Engineer: This site pairs a strand, whose backbone needs hydrogen-bond partners, with a helix bearing aromatic and charged side chains. How does one small protein satisfy both? The target is a DUF4268 domain-containing protein from Mammaliicoccus, and the design is a 93-residue minibinder.

Target sequence: MTSNQKKIYSVFARLFEEFKVSDQRCWLEIDRNKNGIAINFTHWHDSYESNNKWIAIYENHPESFERLKNHMVEVMRGKALIKKGL

Starting design: MPIEELKEEFRKLGREKRDEIKDWWIRVRKKFEKNKKGEIKEAVVATVYIRMKDGTDLKINEFIAFNEKELDEQLEYLPLALLALDEFLKKLQ

Modelled complex:
């Protein structure tokens, strides 16, 4: 298992802990495909044009792990909506 | 669900459909489910899918927890289970 894979599984575990106590309507997903591990997060909220928005963390972009994790935590805490381009 | 039970499910699937399996994915969400008493309550639901080479997803297992005790018993190892599943798929190749 690569260093990036260890890190993204750790990120998923941290997100799951926030998910357990969140009052927000969201999906937390993890997948493995030929390109590696990805975490997908969907937030359901009427403020979005299609009532939802999603954002992902990809194994091959470890520079984004902490920033995207922190954003997802803020969304799960009800403090923000998903913003693409973070 | 104990990590060993999930590993065994993947071993069985790998023996039967190895050449047809492409990937896996897991969705965690909260849903209203009916508990053992027949009451509808919010639960944490984790659903395990196998992604087939033809593009379809097959649901192979679902874990449902209605409270912290059940969550701890069934889902507390979910991150480690993901690691184990990935390692088993690599070994079955």

Analyst: All structures and binding effects here are computed rather than measured, and could be mistaken. The binder's first strand pairs with the backbone of target Leu28, Ile30 and Arg32, while its second helix lies against target Tyr9, Phe12, Phe16 and Lys20. Each round compares one binder substitution with the parent sequence, the best design so far.

Engineer: Does Ile26Asp undermine what the parent sequence already does well?

Analyst: Yes, predicted binding is far worse. Binder Ile26, in the first strand, forms a backbone hydrogen bond with target Ile30. With aspartate, no reliable bound arrangement emerges. Isoleucine's branched side chain favors a strand, whereas aspartate suits one poorly and is costly to bury, which may destabilize the pairing. Ile26 stays.

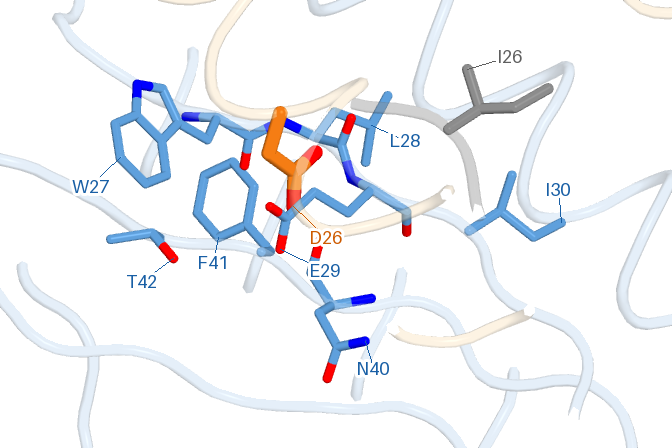
Ile26Asp is overlaid on the parent's pose, with the old side chain gray, the new one orange, and target residues, including Trp27 through Ile30, blue. Throughout, dashed lines are the polar contacts of just the one model drawn; the text counts only contacts that most of the models share.

Engineer: Should Lys30Leu be avoided?

Analyst: Yes, computed binding drops sharply. Further along that strand, binder Lys30 rests against target Phe19 and hydrogen-bonds to the backbone of target Phe19, Lys20 and Ser22. The leucine variant cannot be placed with confidence, plausibly because its side chain has no way to donate those bonds. Lys30 stays.

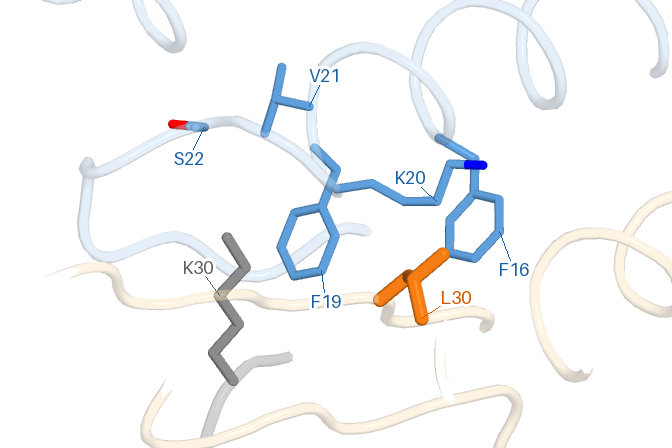
Lys30Leu is overlaid on the parent's pose beside target Phe19, Lys20 and Ser22.

Engineer: Might the Leu82Trp variant bind more poorly?

Analyst: Yes, poorer binding is expected. From the binder's second helix, Leu82 fits against target Tyr9, Phe12 and Ile30, but tryptophan keeps only Tyr9. Binder Leu78 also shifts from target Phe12 to Phe16. The double ring seems a poor shape for this space, and leucine remains.

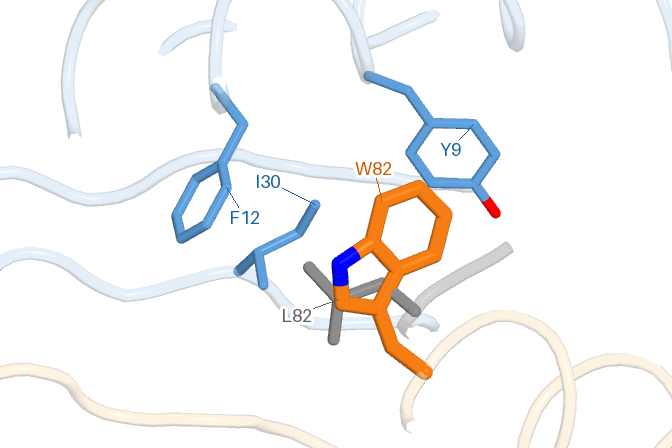
Leu82Trp is shown with target Tyr9, Phe12 and Ile30.

Engineer: Does Glu87Lys set the design back?

Analyst: No, it keeps pace in the predictions. Binder Glu87, in the second helix, only grazes target Met1, and lysine makes no lasting contact. Charge probably matters little at this peripheral spot. The parent sequence is unchanged.

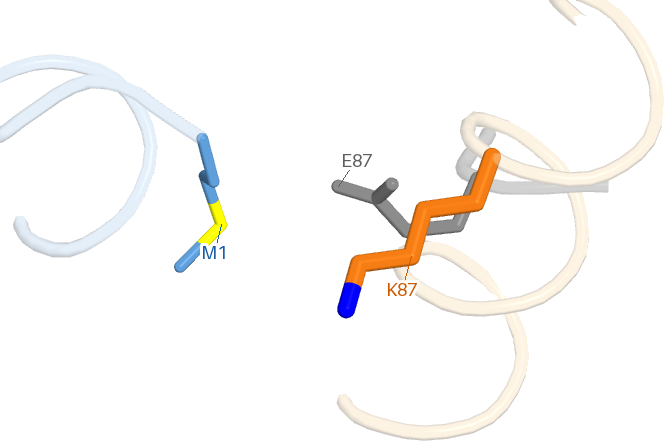
Glu87Lys is shown near target Met1.

Engineer: Is Leu71Gly a substitution to avoid?

Analyst: Not necessarily; it is predicted to be neutral. Glycine removes this second-helix position's contact with target Lys20. Meanwhile binder Val28 gains packing against target Leu28, and binder Leu78 against target Phe16, which may compensate. It is not carried forward.

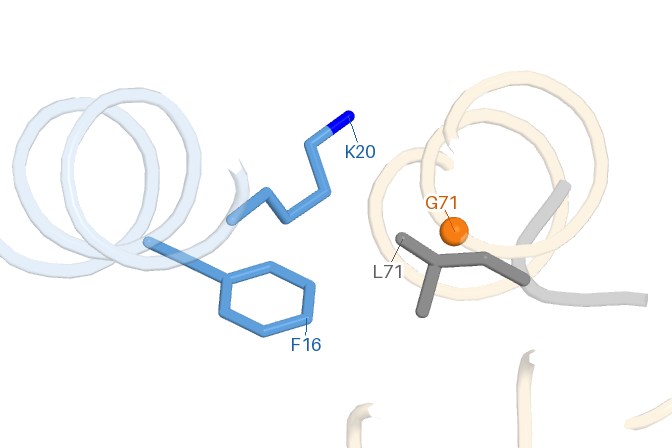
Leu71Gly appears with target Phe16 and Lys20.

Engineer: Would Leu89Phe be expected to weaken binding?

Analyst: No, it is predicted to bind better, and it joins the parent sequence. At this second-helix position, both side chains only brush target Arg32, so the contacts here do not explain the gain. An aromatic face can interact favorably with arginine, but that is only a possibility.

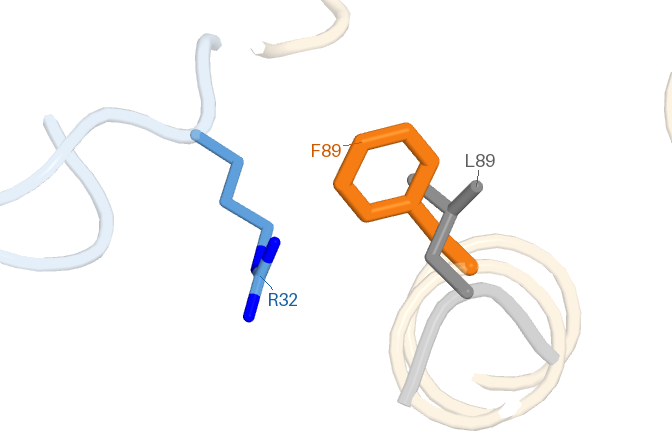
Leu89Phe is shown beside target Arg32.

Engineer: Does Phe10Leu undermine the new parent sequence?

Analyst: No, it builds on it, with a large predicted gain, and is carried forward. Neither residue, in the binder's first helix, touches the target steadily. Yet elsewhere binder Ile26 gains packing against target Ile30, binder Val44 meets target Phe19, and binder Asp72 forms a salt bridge with target Lys20. Binder Leu78 and Leu82 lose target Phe12, and binder Leu83 loses target Met1. The smaller side chain may let the binder's own fold settle differently, reseating the interface.

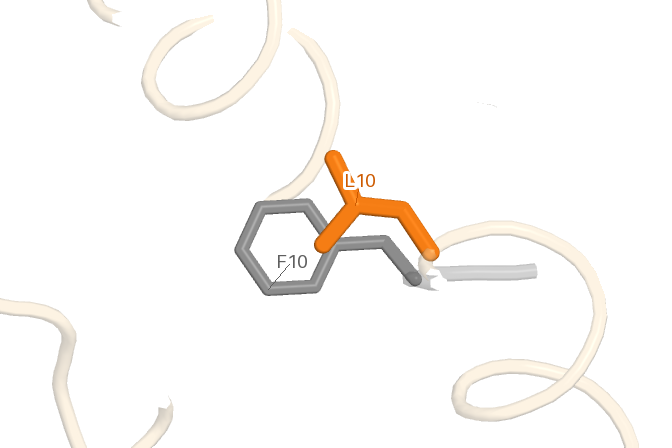
Phe10Leu is shown with no target residue close enough to draw.

Engineer: Should Val44Glu be avoided?

Analyst: Yes, modelled binding drops. Binder Val44, in the second strand, lies against target Phe19. Glutamate reaches target Phe16 and Lys20 as well, but forms no salt bridge. Drawing a charge out of water beside aromatic rings likely costs more than the added contact returns. Valine stays.

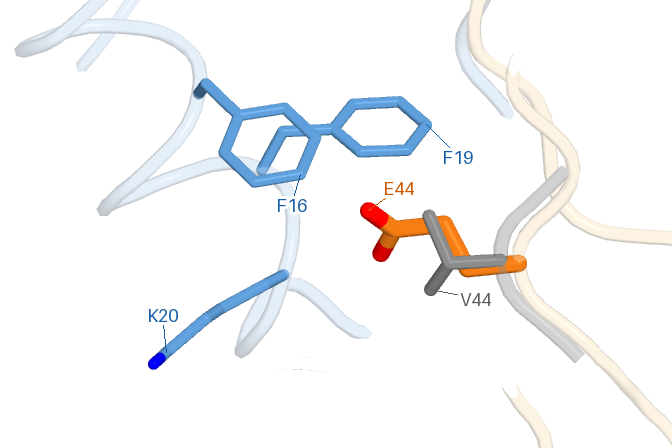
Val44Glu appears with target Phe16, Phe19 and Lys20.

Engineer: Might the Asp86Tyr variant bind less well?

Analyst: No, similar binding is expected. Binder Asp86, in the second helix, has a salt bridge to target Arg32 in the starting design, but in this parent merely skims target Met1, Gln5 and Tyr9. Tyrosine leans on target Met1 and hydrogen-bonds to its backbone. Chain ends are often mobile, which may limit the value of that contact. Aspartate is retained.

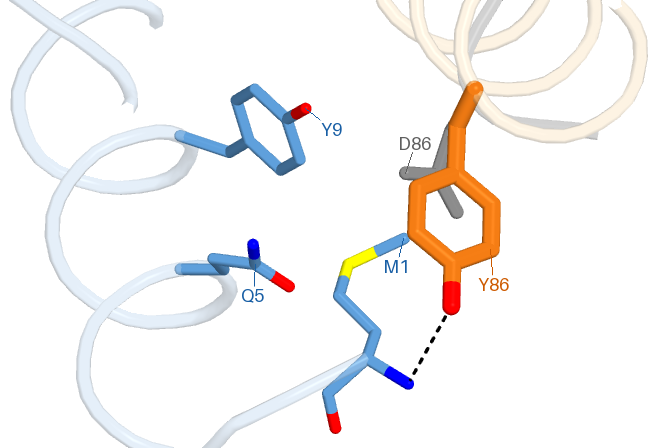
Asp86Tyr is shown with target Met1, Gln5 and Tyr9.

Engineer: Does Leu75Gly undo any of the parent's strengths?

Analyst: On balance it builds on them: predicted binding improves, and Gly75 enters the parent sequence. Leucine at this second-helix position presses against target Phe16 and Glu17, whereas glycine hardly reaches Phe16. Binder Lys30 also loses its hydrogen bond to the backbone of target Phe19. Lost contacts do not explain a gain, and glycine usually weakens helices, but it may relieve crowding here.

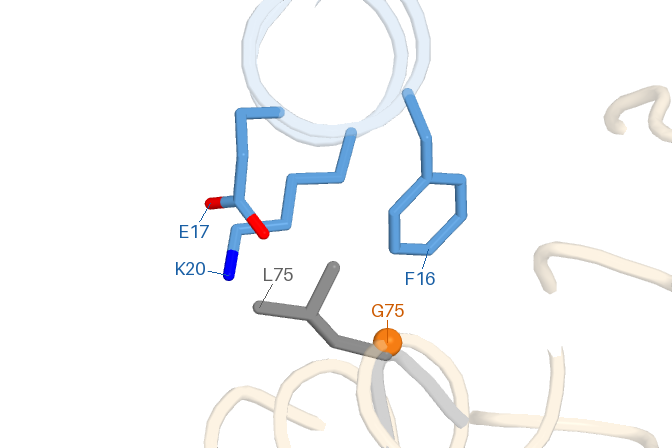
Leu75Gly appears with target Phe16, Glu17 and Lys20.

Engineer: Is Trp25Val best avoided?

Analyst: Not necessarily; the computed effect is neutral. Both side chains touch target Asp31 from the first strand, and binder Lys30 regains its bond to the backbone of target Phe19. Valine suits strands, and the large ring appears dispensable. With no gain, the parent keeps tryptophan.

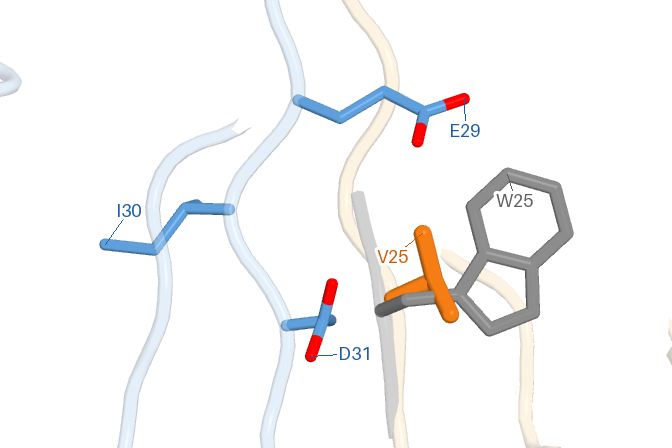
Trp25Val is shown across from target Glu29, Ile30 and Asp31.

Engineer: Could Gln74Ala make for a poorer binder?

Analyst: No, predicted binding is similar. Alanine preserves this second-helix position's contact with target Phe16, suggesting that the amide adds little. Binder Val28, Val44 and Leu78 pick up target Leu28, Phe16 and Phe12, respectively, without evident benefit. Glutamine stays.

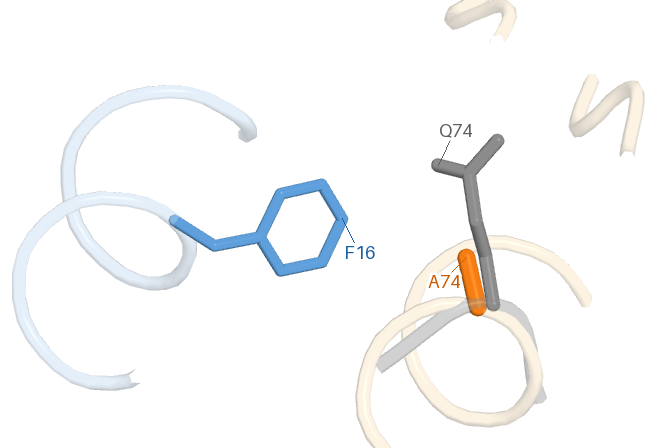
Gln74Ala is shown beside target Phe16.

Engineer: Does Asp72Asn undermine the interface?

Analyst: No, it is predicted to keep pace. The salt bridge from binder Asp72, in the second helix, to target Lys20 becomes a hydrogen bond. A neutral polar partner apparently serves about as well as a charged one. The substitution is not adopted.

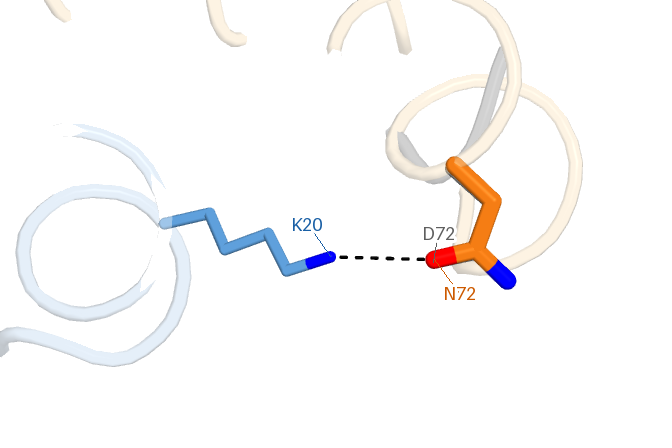
Asp72Asn appears with target Lys20.

Engineer: Should a designer steer clear of Trp25Phe?

Analyst: Not necessarily; modelled binding holds level. Phenylalanine keeps the contact with target Asp31, as valine does, so this strand position seems to accept quite different sizes. Trp25 remains.

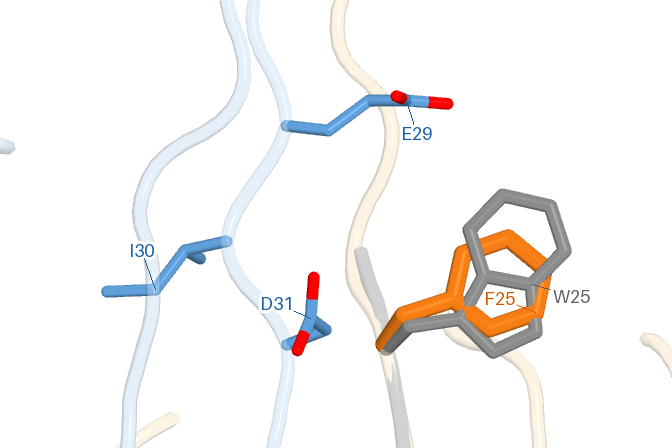
Trp25Phe is shown with target Glu29, Ile30 and Asp31.

Engineer: Might the Gly75Trp variant bind more poorly?

Analyst: Yes, poorer binding is expected. Where glycine just grazes target Phe16, tryptophan covers target Ala13, Phe16 and Glu17. Binder Lys30 gains hydrogen bonds to the backbone of target Phe19 and Lys20, and packing against the latter. However, binder Lys22 loses its backbone hydrogen bond to target Arg32, and binder Asp72 loses its salt bridge. Since glycine outranks both leucine and tryptophan, bulk here may push the partners out of their best alignment. Gly75 stays.

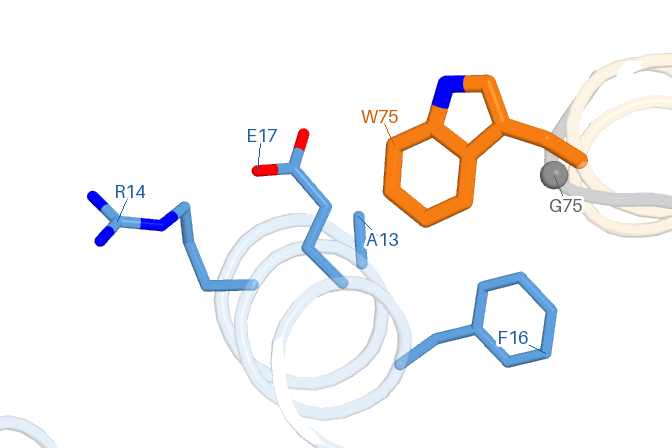
Gly75Trp appears with target Ala13, Arg14, Phe16 and Glu17.

Engineer: Does Leu71Tyr compromise the parent sequence?

Analyst: No, it keeps pace in the predictions. Tyrosine lies against target Lys20 just as leucine does. Glycine is also neutral here, in an earlier parent, so this contact seems to contribute little. Leucine is kept.

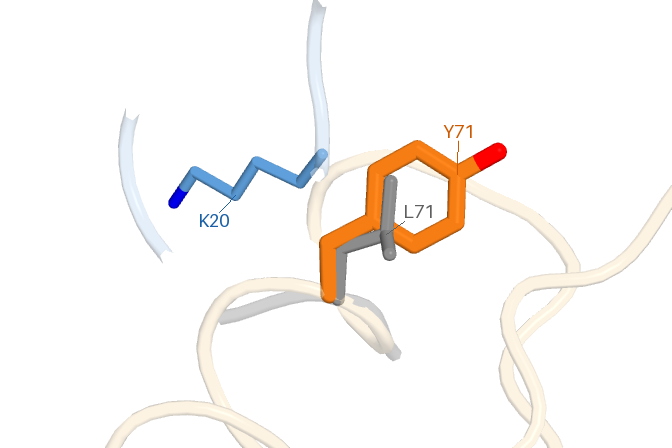
Leu71Tyr is shown beside target Lys20.

Engineer: Should Gln74Met be avoided?

Analyst: Not necessarily; it is computed to be neutral. Methionine touches target Phe16, as glutamine and alanine do, and a long nonpolar side chain brings no apparent advantage. The parent sequence stands.

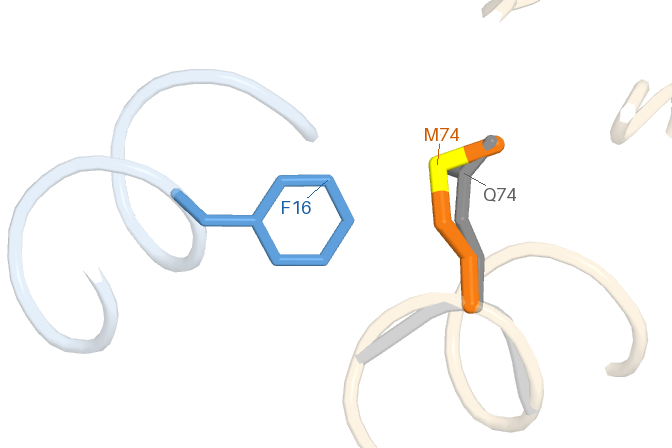
Gln74Met appears with target Phe16.

Engineer: Would Leu82Tyr be expected to lower affinity?

Analyst: No, predicted binding is about the same. Tyrosine keeps leucine's contacts with target Tyr9 and Ile30, adds target Met1 and Ile37, and hydrogen-bonds to the backbone of target Gln5. Binder Pro79 meets target Tyr9, and binder Lys30 gains bonds to the backbone of target Phe19 and Lys20, while binder Asp72 loses its salt bridge. Holding on to target Ile30 may be why tyrosine is tolerated where tryptophan is not, though their parents differ. Leucine stays.

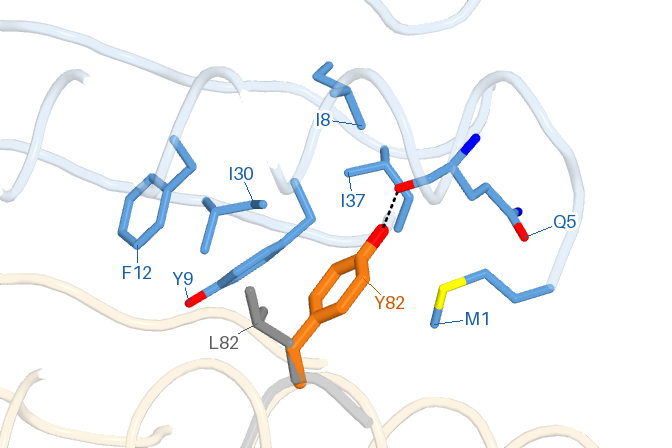
Leu82Tyr is shown among target residues including Met1, Gln5, Tyr9, Ile30 and Ile37.

Engineer: Which design ranks highest overall?

Analyst: The one combining Phe10Leu, Leu75Gly and Leu89Phe. It is predicted to bind far better than the starting design, with a confidently modelled interface in which binder Phe89 rests against target Arg32.

Its sequence is: MPIEELKEELRKLGREKRDEIKDWWIRVRKKFEKNKKGEIKEAVVATVYIRMKDGTDLKINEFIAFNEKELDEQGEYLPLALLALDEFFKKLQ

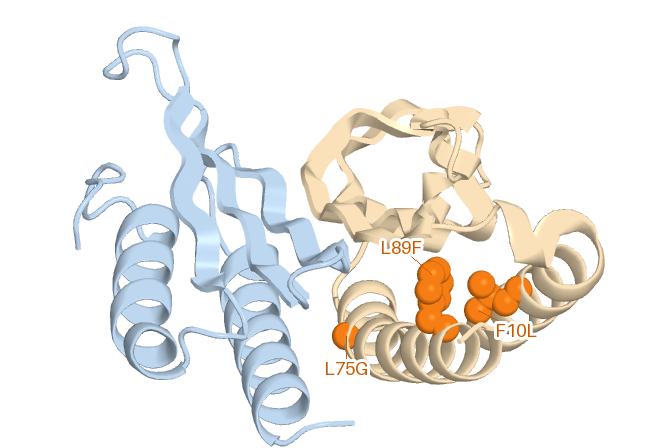
The whole final complex shows the target in pale blue and the binder in pale orange, with Phe10Leu, Leu75Gly and Leu89Phe as orange spheres.

Engineer: So what does this target want from a binder?

Analyst: The predictions favor a paired strand, with binder Trp24, Ile26 and Val28 bonded to the backbone of target Arg32, Ile30 and Leu28. They favor strand-forming isoleucine at binder position 26 and lysine at 30, which can donate hydrogen bonds to the target backbone. Binder Asp23 and Arg27 add salt bridges to target Arg32 and Glu29, though no substitution tests them.

Alongside the strand, nonpolar binder Val28, Val44, Leu78 and Leu82 cover the target's Tyr9, Phe16 and Phe19. In the binder's helices, the predictions prefer glycine at 75, phenylalanine at 89 and, away from the interface, leucine at 10. Binder positions 25, 71, 72, 74, 86 and 87 tolerate the alternatives tried, and 82 accepts tyrosine.

They disfavor aspartate at 26 and leucine at 30 most strongly, followed by glutamate at 44, bulk at 75 and tryptophan at 82. A side chain that touches more of this target is not, for that reason alone, predicted to bind it better.